Interviewer: The target is an AlpA family phage regulatory protein from Acinetobacter: MSESTKKWLLLKEIASYSAQPEKQHVYKSGLNKGKVKIIKARPAKSGLLPVSEKTIWSWIRAGKFPKPIPLSESIRVWRVEEINEWISKKEEGITHE

The starting binder is a nanobody, numbered sequentially along its chain: DVQLVESGGGSVQAGGSLRLSCAASGKTFSIRAMGWFRQAPGKEREGVAAGIRNLDSTYYADSVKGRFTVSLDNAENTVYLQMNSLKPEDTALYYCAAGRGIPYSSDMEKYMNYWGQGTQVTVSS

The two are predicted to dock like this:
């Protein structure tokens, strides 16, 4: 390919998250009572924007960020063009001050 | 506000290799793409290679694909261009560029907001 043109972005590519230490969850009731679930540690990851996935969803609900396009039941994407436009509008607002 | 400084240019014989480096300084937090462009005498500047910060996505011109490798070091705010199997037609002034937007078309230049002074690469036969 002359080049791989990136047209779509996933939430995990847009968002950032901090390092998460390993955690233990002890089930308090039900069939799993007393069992321990190990929630694996994960390293920090920087995405295209310095905000969490939760923040992006909060912005979407508030009408402050573009809604994703559902490609399937489990796959939601944004067009790169659309994210560029959003970024540009934010930088334009900064320069108007 | 963002300064780009290229290094690593020079003269080599055909078949040789060079590695270009470009360090960004200043307000680098807004940079989402970095890449390389080149301009040979009498020709228009063309995109050579670019990468998107924090993603695996890279872009190459057809003429350099398989021979050149672009890489980004986010911790050092530096983009590299490893140039292998150099040909005389690779002779050009190579510019580092950085952009606040994300490249998504073959016209990579329009996404670049900051430019270096350029470093000369000369490949002799």
């Amino acid at each position: 390919m002359s080049e791989s043109t990136k047209k779509w972005l996933l939430l995990k590519e847009i968002a950032s998250y901090s390092a998460q230490p390993e955690k233990q969850h002890v089930y308090k009731s039900g069939l799993n009572k007393g069992k321990v679930k190990i929630i694996k540690a994960r390293p920090a990851k920087s995405g295209l924007l310095p905000v969490s996935e939760k923040t992006i969803w909060s912005w979407i609900r508030a009408g402050k960020f573009p809604k994703p396009i559902p490609l399937s039941e489990s796959i939601r994407v944004w067009r790169v063009e659309e994210i560029n436009e959003w970024i540009s509008k934010k930088e334009e607002g900064i320069t108007h001050e | 506000d963002v300064q780009l400084v290229e290094s690593g240019g020079g003269s080599v014989q055909a078949g040789g290799s060079l590695r270009l480096s470009c360090a960004a300084s200043g307000k680098t937090f807004s940079i989402r793409a970095m890449g390389w462009f080149r301009q040979a005498p009498g020709k228009e500047r063309e995109g050579v290679a670019a990468g998107i910060r924090n993603l695996d996505s890279t872009y190459y011109a057809d003429s350099v694909k398989g021979r050149f490798t672009v890489s980004l070091d986010n911790a050092e705010n530096t983009v590299y261009l490893q140039m292998n199997s150099l040909k005389p037609e690779d002779t050009a002034l190579y510019y580092c560029a950085a952009g606040r937007g994300i490249p998504y078309s073959s016209d990579m230049e329009k996404y670049m907001n900051y430019w270096g002074q350029g470093t000369q690469v000369t490949v002799s036969s």

Where does it sit?

Designer: On a mix of helices and loops. The binder's CDR3 lies against the target's helical V80, E81, N84 and E91, while R32 of CDR1 reaches I87 and E91. CDR2 meets the target's S46–L48 loop, E13 and the N-terminal stretch. All structures and binding outcomes here are computed predictions, not measurements.

Interviewer: What happens with Y59Q and I102L in the binder?

Designer: The pair scores below the start. Y59 in CDR2 touches the target's S4 and T5 and hydrogen-bonds to the K6 backbone. I102 in CDR3 rests against target L48 and V80, its backbone bonding to N84. The new design has no reliable placement, and either replacement could be responsible.

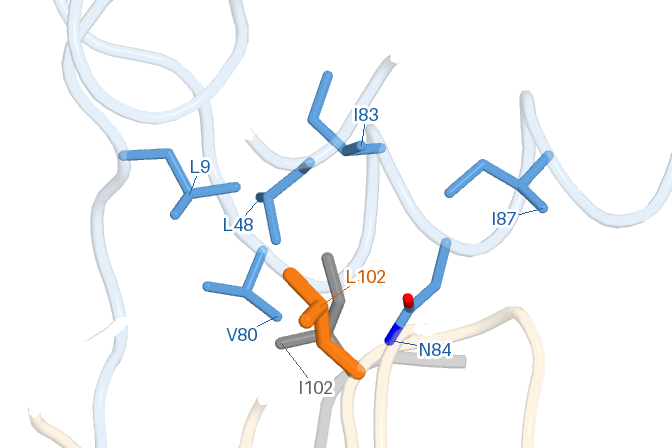
I102L near target L48, V80 and N84, with the old side chain gray, the new one orange and target residues blue. Only one of the repeated predictions is pictured each time, with dashes for its possible hydrogen bonds; the text follows the consensus of the predictions, so the two can differ.

Interviewer: And I102L with R32H?

Designer: That is a predicted loss against the start. The binder's R32 lies along target I87 and forms a salt bridge with E91. Histidine is shorter and mostly neutral, so it may not sustain that bridge, but the pose is uncertain and I102L could contribute too.

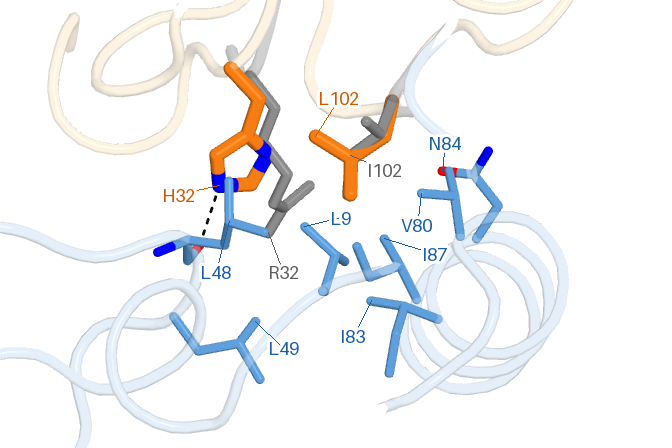
I102L and R32H with target L48, V80, N84 and I87.

Interviewer: What about Y59V alone?

Designer: It is expected to help, and becomes the best design so far. Valine gives up tyrosine's hydrogen bond and only grazes target S4. Elsewhere, the binder's S57 gains contact with target K6, and its Y111 with N84. Removing the ring may let the nanobody settle differently, since the contacts at position 59 alone don't explain the gain.

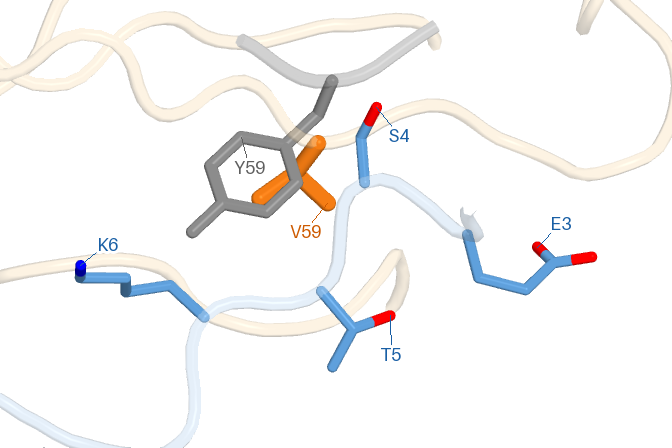
Y59V beside target S4, T5 and K6.

Interviewer: With V59 carried forward, what does P103I do?

Designer: It scores below the best design so far. P103 in CDR3 has no lasting contact with the target, and the isoleucine version cannot be placed with confidence. The contacts offer no explanation, though replacing proline does loosen a loop's backbone.

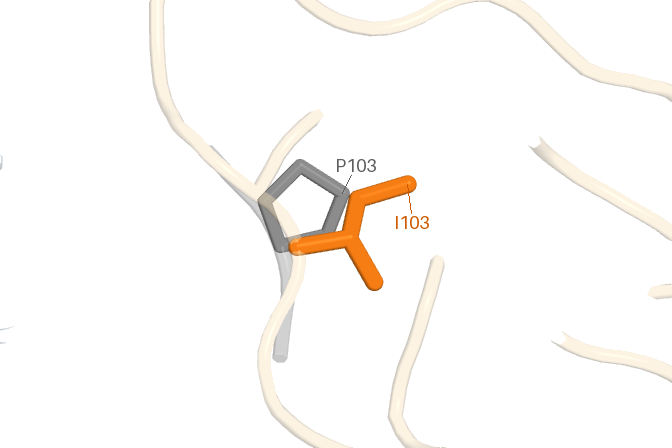
P103I, with no target residue close enough to be drawn.

Interviewer: How do N54G and Y104S fare?

Designer: Together they are expected to hurt. N54 in CDR2 hydrogen-bonds to the target backbone at S46 and G47, while Y104 in CDR3 lies against target K6, V80 and E81. Glycine has no side chain to make those bonds, and serine covers less surface than tyrosine. With no dependable pose, their effects can't be separated.

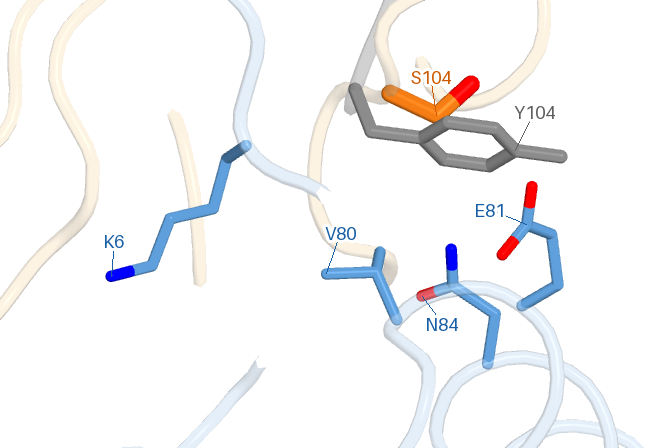
Y104S near target K6, V80 and E81.

Interviewer: What if the binder's R32 changes alone, as R32D?

Designer: The prediction is a large loss. In the best design so far, arginine hydrogen-bonds to the target's L48 backbone as well as meeting I87 and E91. Aspartate leaves the pose unresolved, plausibly because it lacks the reach and brings a negative charge toward E91.

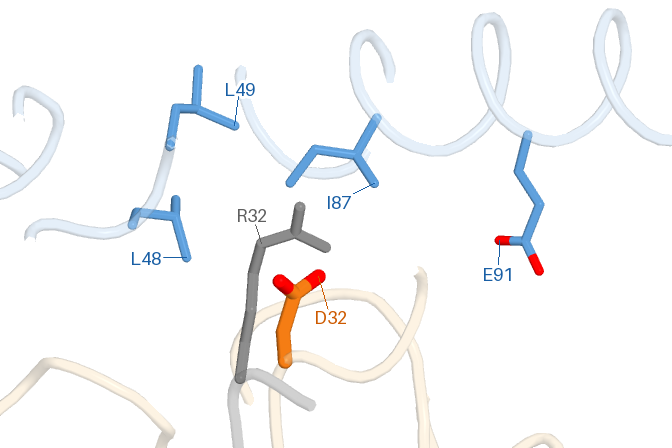
R32D with target L48, I87 and E91.

Interviewer: How about V59L with Y111M?

Designer: They score far below the best design so far. The binder's V59 only brushes target S4, while Y111 in CDR3 leans on N84. Leucine adds bulk and methionine swaps a flat ring for a flexible chain, but no convincing pose emerges to show which matters.

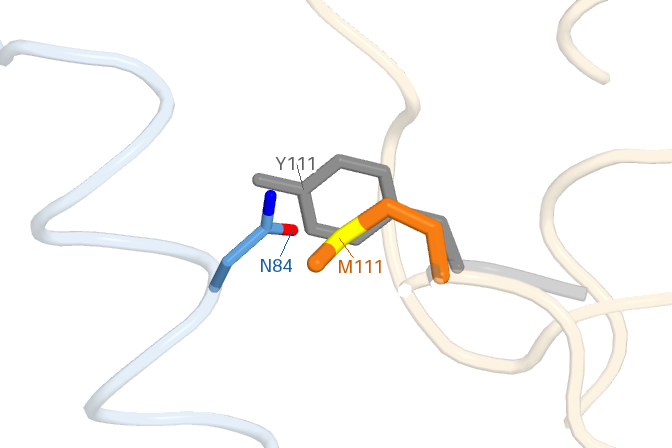
Y111M beside target N84.

Interviewer: And I102Y with Y104M?

Designer: A large predicted loss follows, with no trustworthy placement. Both original CDR3 residues touch target V80, with I102 also reaching L48, and Y104 reaching K6 and E81. Moving the aromatic bulk to position 102 may crowd that patch, though the methionine could share the blame.

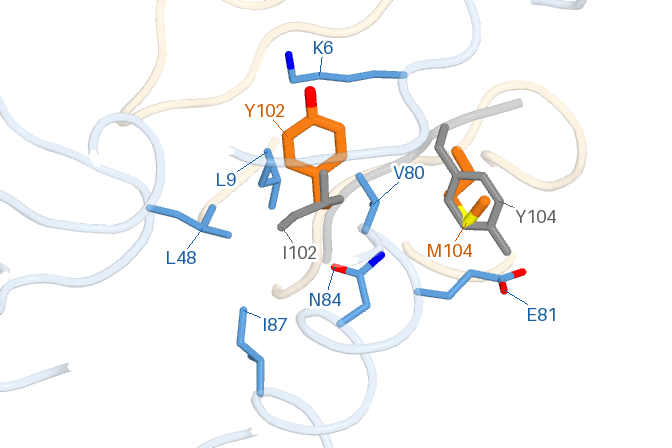
I102Y and Y104M around target K6, L48, V80, E81 and N84.

Interviewer: What does S57T do?

Designer: It is expected to hurt. S57 in CDR2 sits against target K6. Threonine keeps the hydroxyl and adds a methyl group, so space may be tight there, but the new pose is too uncertain to show a clash.

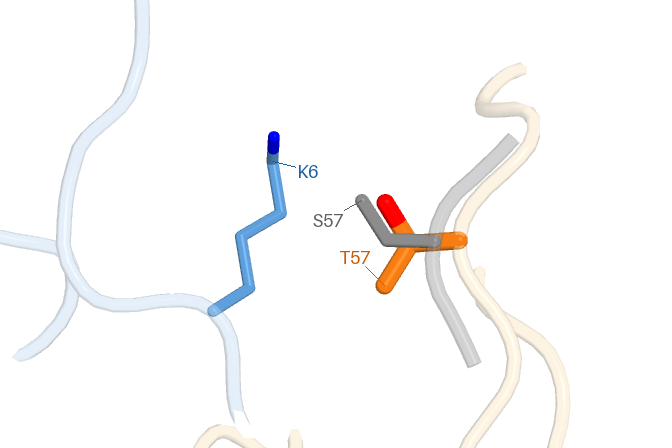
S57T beside target K6.

Interviewer: And R32I?

Designer: It scores below the best design so far, without a settled pose. Isoleucine could in principle suit the target's nonpolar I87, but its side chain can neither pair with E91 nor bond to the L48 backbone. That suggests nonpolar contact alone is not enough here.

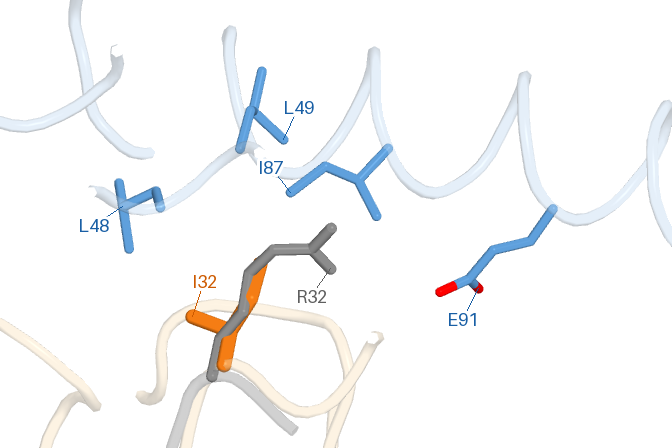
R32I with target L48, I87 and E91.

Interviewer: What comes of L55M and Y111I?

Designer: The predicted loss is large. L55 in CDR2 nestles against target E13 and L48, and the binder's Y111 against N84. Both replacements are hydrophobic but differ in shape from the originals. The complex is poorly defined, so neither can be singled out.

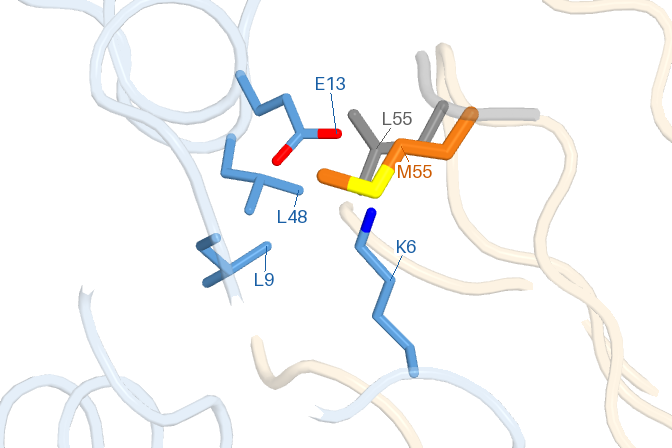
L55M near target L9, E13 and L48.

Interviewer: And N54L with I102V?

Designer: This design scores below the best so far. Leucine cannot make the binder's N54 hydrogen bonds to the target loop, and valine offers less than I102 to target L48 and V80. Either might matter, and there is no firm pose to decide between them.

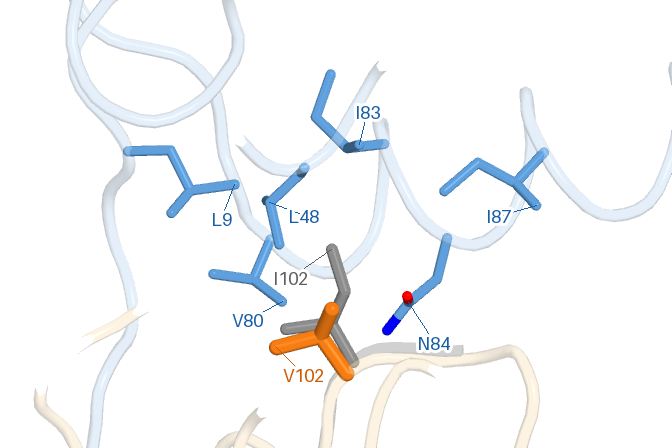
I102V with target L48, V80, I83 and N84.

Interviewer: What happens when P103I and Y104S come together?

Designer: They give a predicted gain, making a new best design so far. The binder's I103 lightly touches target K6, where proline had no steady contact. S104 keeps V80, gives up tyrosine's contacts with K6 and E81, and gains a hydrogen bond from its own backbone to target K7. The binder's Y111 eases away from N84.

P103I alone scores lower, as does Y104S with N54G. These neighbors may reshape the loop together, but Y104S is never seen alone, so the credit stays with the pair.

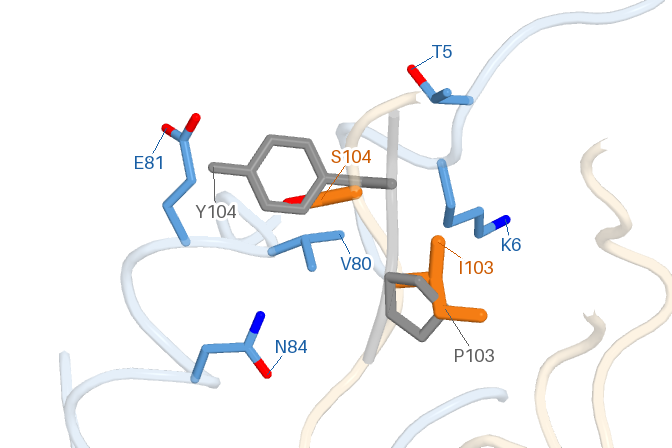
Y104S and P103I near target K6, V80 and E81.

Interviewer: Building on V59, I103 and S104, what about R32H with S104L?

Designer: That is expected to hurt. The binder's H32 keeps target I87 but loses the E91 salt bridge and the L48 hydrogen bond. L104 trades K7 and V80 for a backbone-to-backbone bond with target S4. Elsewhere, the binder's F29, L55 and I102 gain contact with target I94, L9 and N84 respectively, while its I52 leaves K6. The new contacts apparently don't make up for the lost ones.

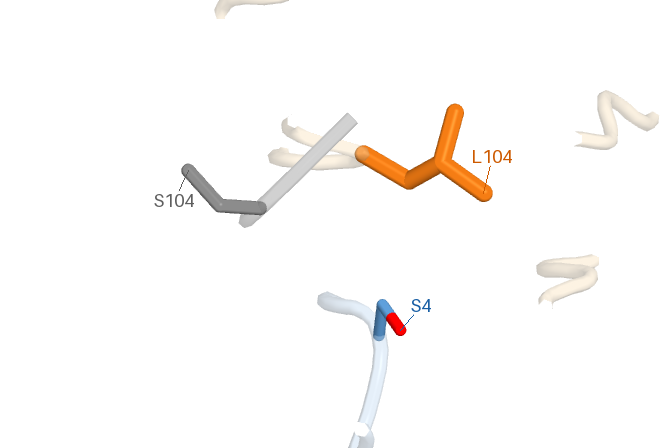
S104L near target S4, with the old binder laid onto the new pose.

Interviewer: What does I102Y do by itself?

Designer: It scores far below the best design so far. The binder's I102 now sits among target L48, V80 and I87, with its backbone bonded to N84. Tyrosine yields no credible pose, probably because its large ring and hydroxyl fit this nonpolar hollow poorly.

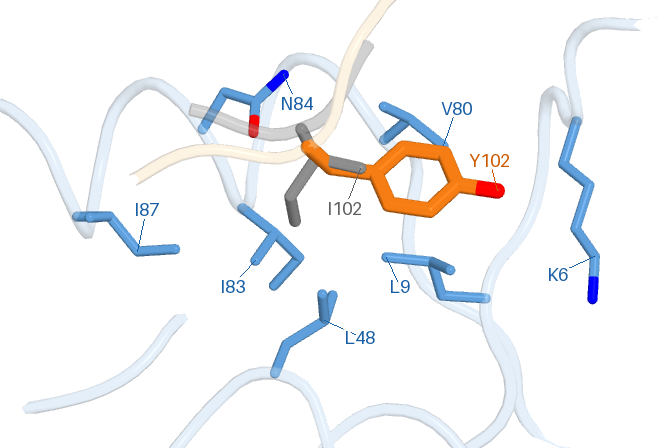
I102Y among target L48, V80, I83, N84 and I87.

Interviewer: And S104N?

Designer: It brings a predicted loss. Asparagine still touches target V80, but the binder's backbone bond to K7 disappears. The larger side chain may nudge the loop out of position, which would also fit that bond's absence with leucine and tyrosine.

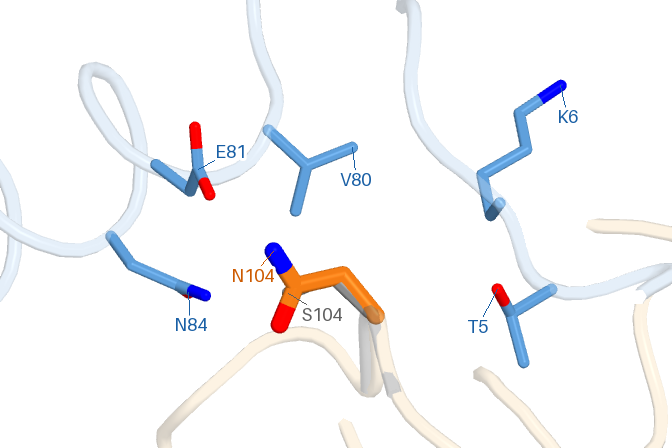
S104N near target K6, V80 and E81.

Interviewer: How does G101L fare?

Designer: It is expected to help, and takes over as the best design so far. G101 in CDR3 scarcely reaches target N84, whereas leucine lies against both N84 and I87. It seems to cover helix surface that glycine leaves open, with I87 as a natural hydrophobic partner.

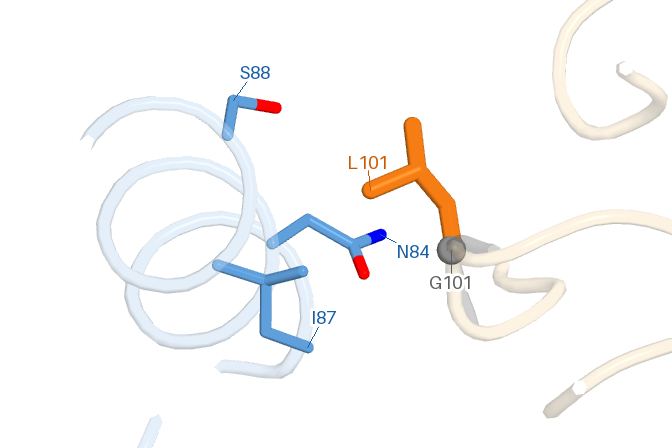
G101L beside target N84, I87 and S88.

Interviewer: With L101 kept, what about Y111Q?

Designer: That is a large predicted loss. Tyrosine and glutamine both just skim target N84, so the local contacts don't explain it. Elsewhere, the binder's S57 loses target K6, its V59 picks up M1 and T5, and its M108 meets M1. The ring may support the shape of CDR3, which would fit the losses in designs carrying methionine or isoleucine here.

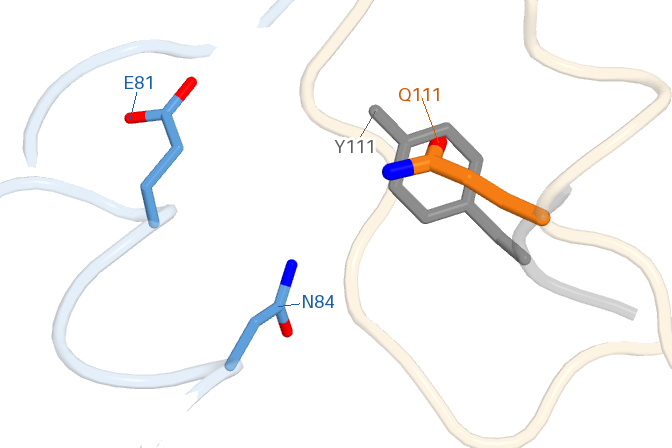
Y111Q near target E81 and N84.

Interviewer: Which design is best overall?

Designer: The one carrying Y59V, G101L, P103I and Y104S. It scores far above the start, and its predicted interface is moderately confident.

Its sequence is: DVQLVESGGGSVQAGGSLRLSCAASGKTFSIRAMGWFRQAPGKEREGVAAGIRNLDSTVYADSVKGRFTVSLDNAENTVYLQMNSLKPEDTALYYCAAGRLIISSSDMEKYMNYWGQGTQVTVSS

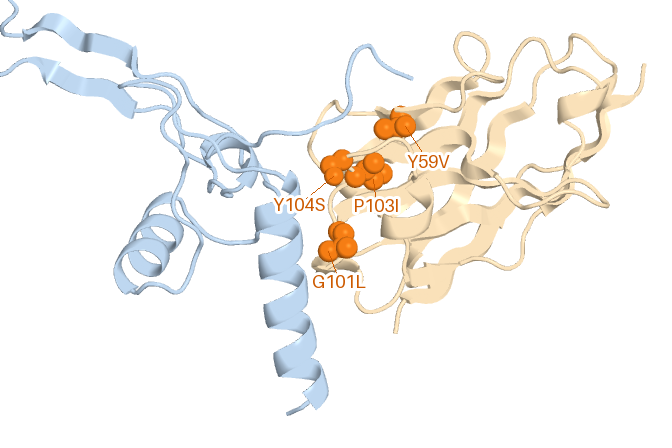
The final complex, with the target pale blue, the binder pale orange and side chains that differ from the start as orange spheres.

Interviewer: So what does this target want from a binder?

Designer: The predictions favor aliphatic side chains against its nonpolar patch: the binder's L101 on target N84 and I87, I102 among L48, V80 and I83 with a backbone bond to N84, and L55 against E13 and L48. They favor a long, positive side chain at binder position 32, bridging to target E91 and bonding to the L48 backbone. The binder's R100 also pairs with E91, though it is never varied.

Along the target's loops, they favor the binder's N54 bonding to the G47 backbone, I52 and a small S57 beside K6, and S104, alongside I103, with its backbone bonded to K7. Valine is preferred to tyrosine at binder position 59, while tyrosine is worth keeping at 111 despite its slight contact.

The predictions argue against an acidic or purely nonpolar residue at binder position 32, tyrosine at 102, glutamine at 111, and enlarging the serines at 57 and 104. The preferences for N54 and L55 are less certain, because those residues only ever change together with another.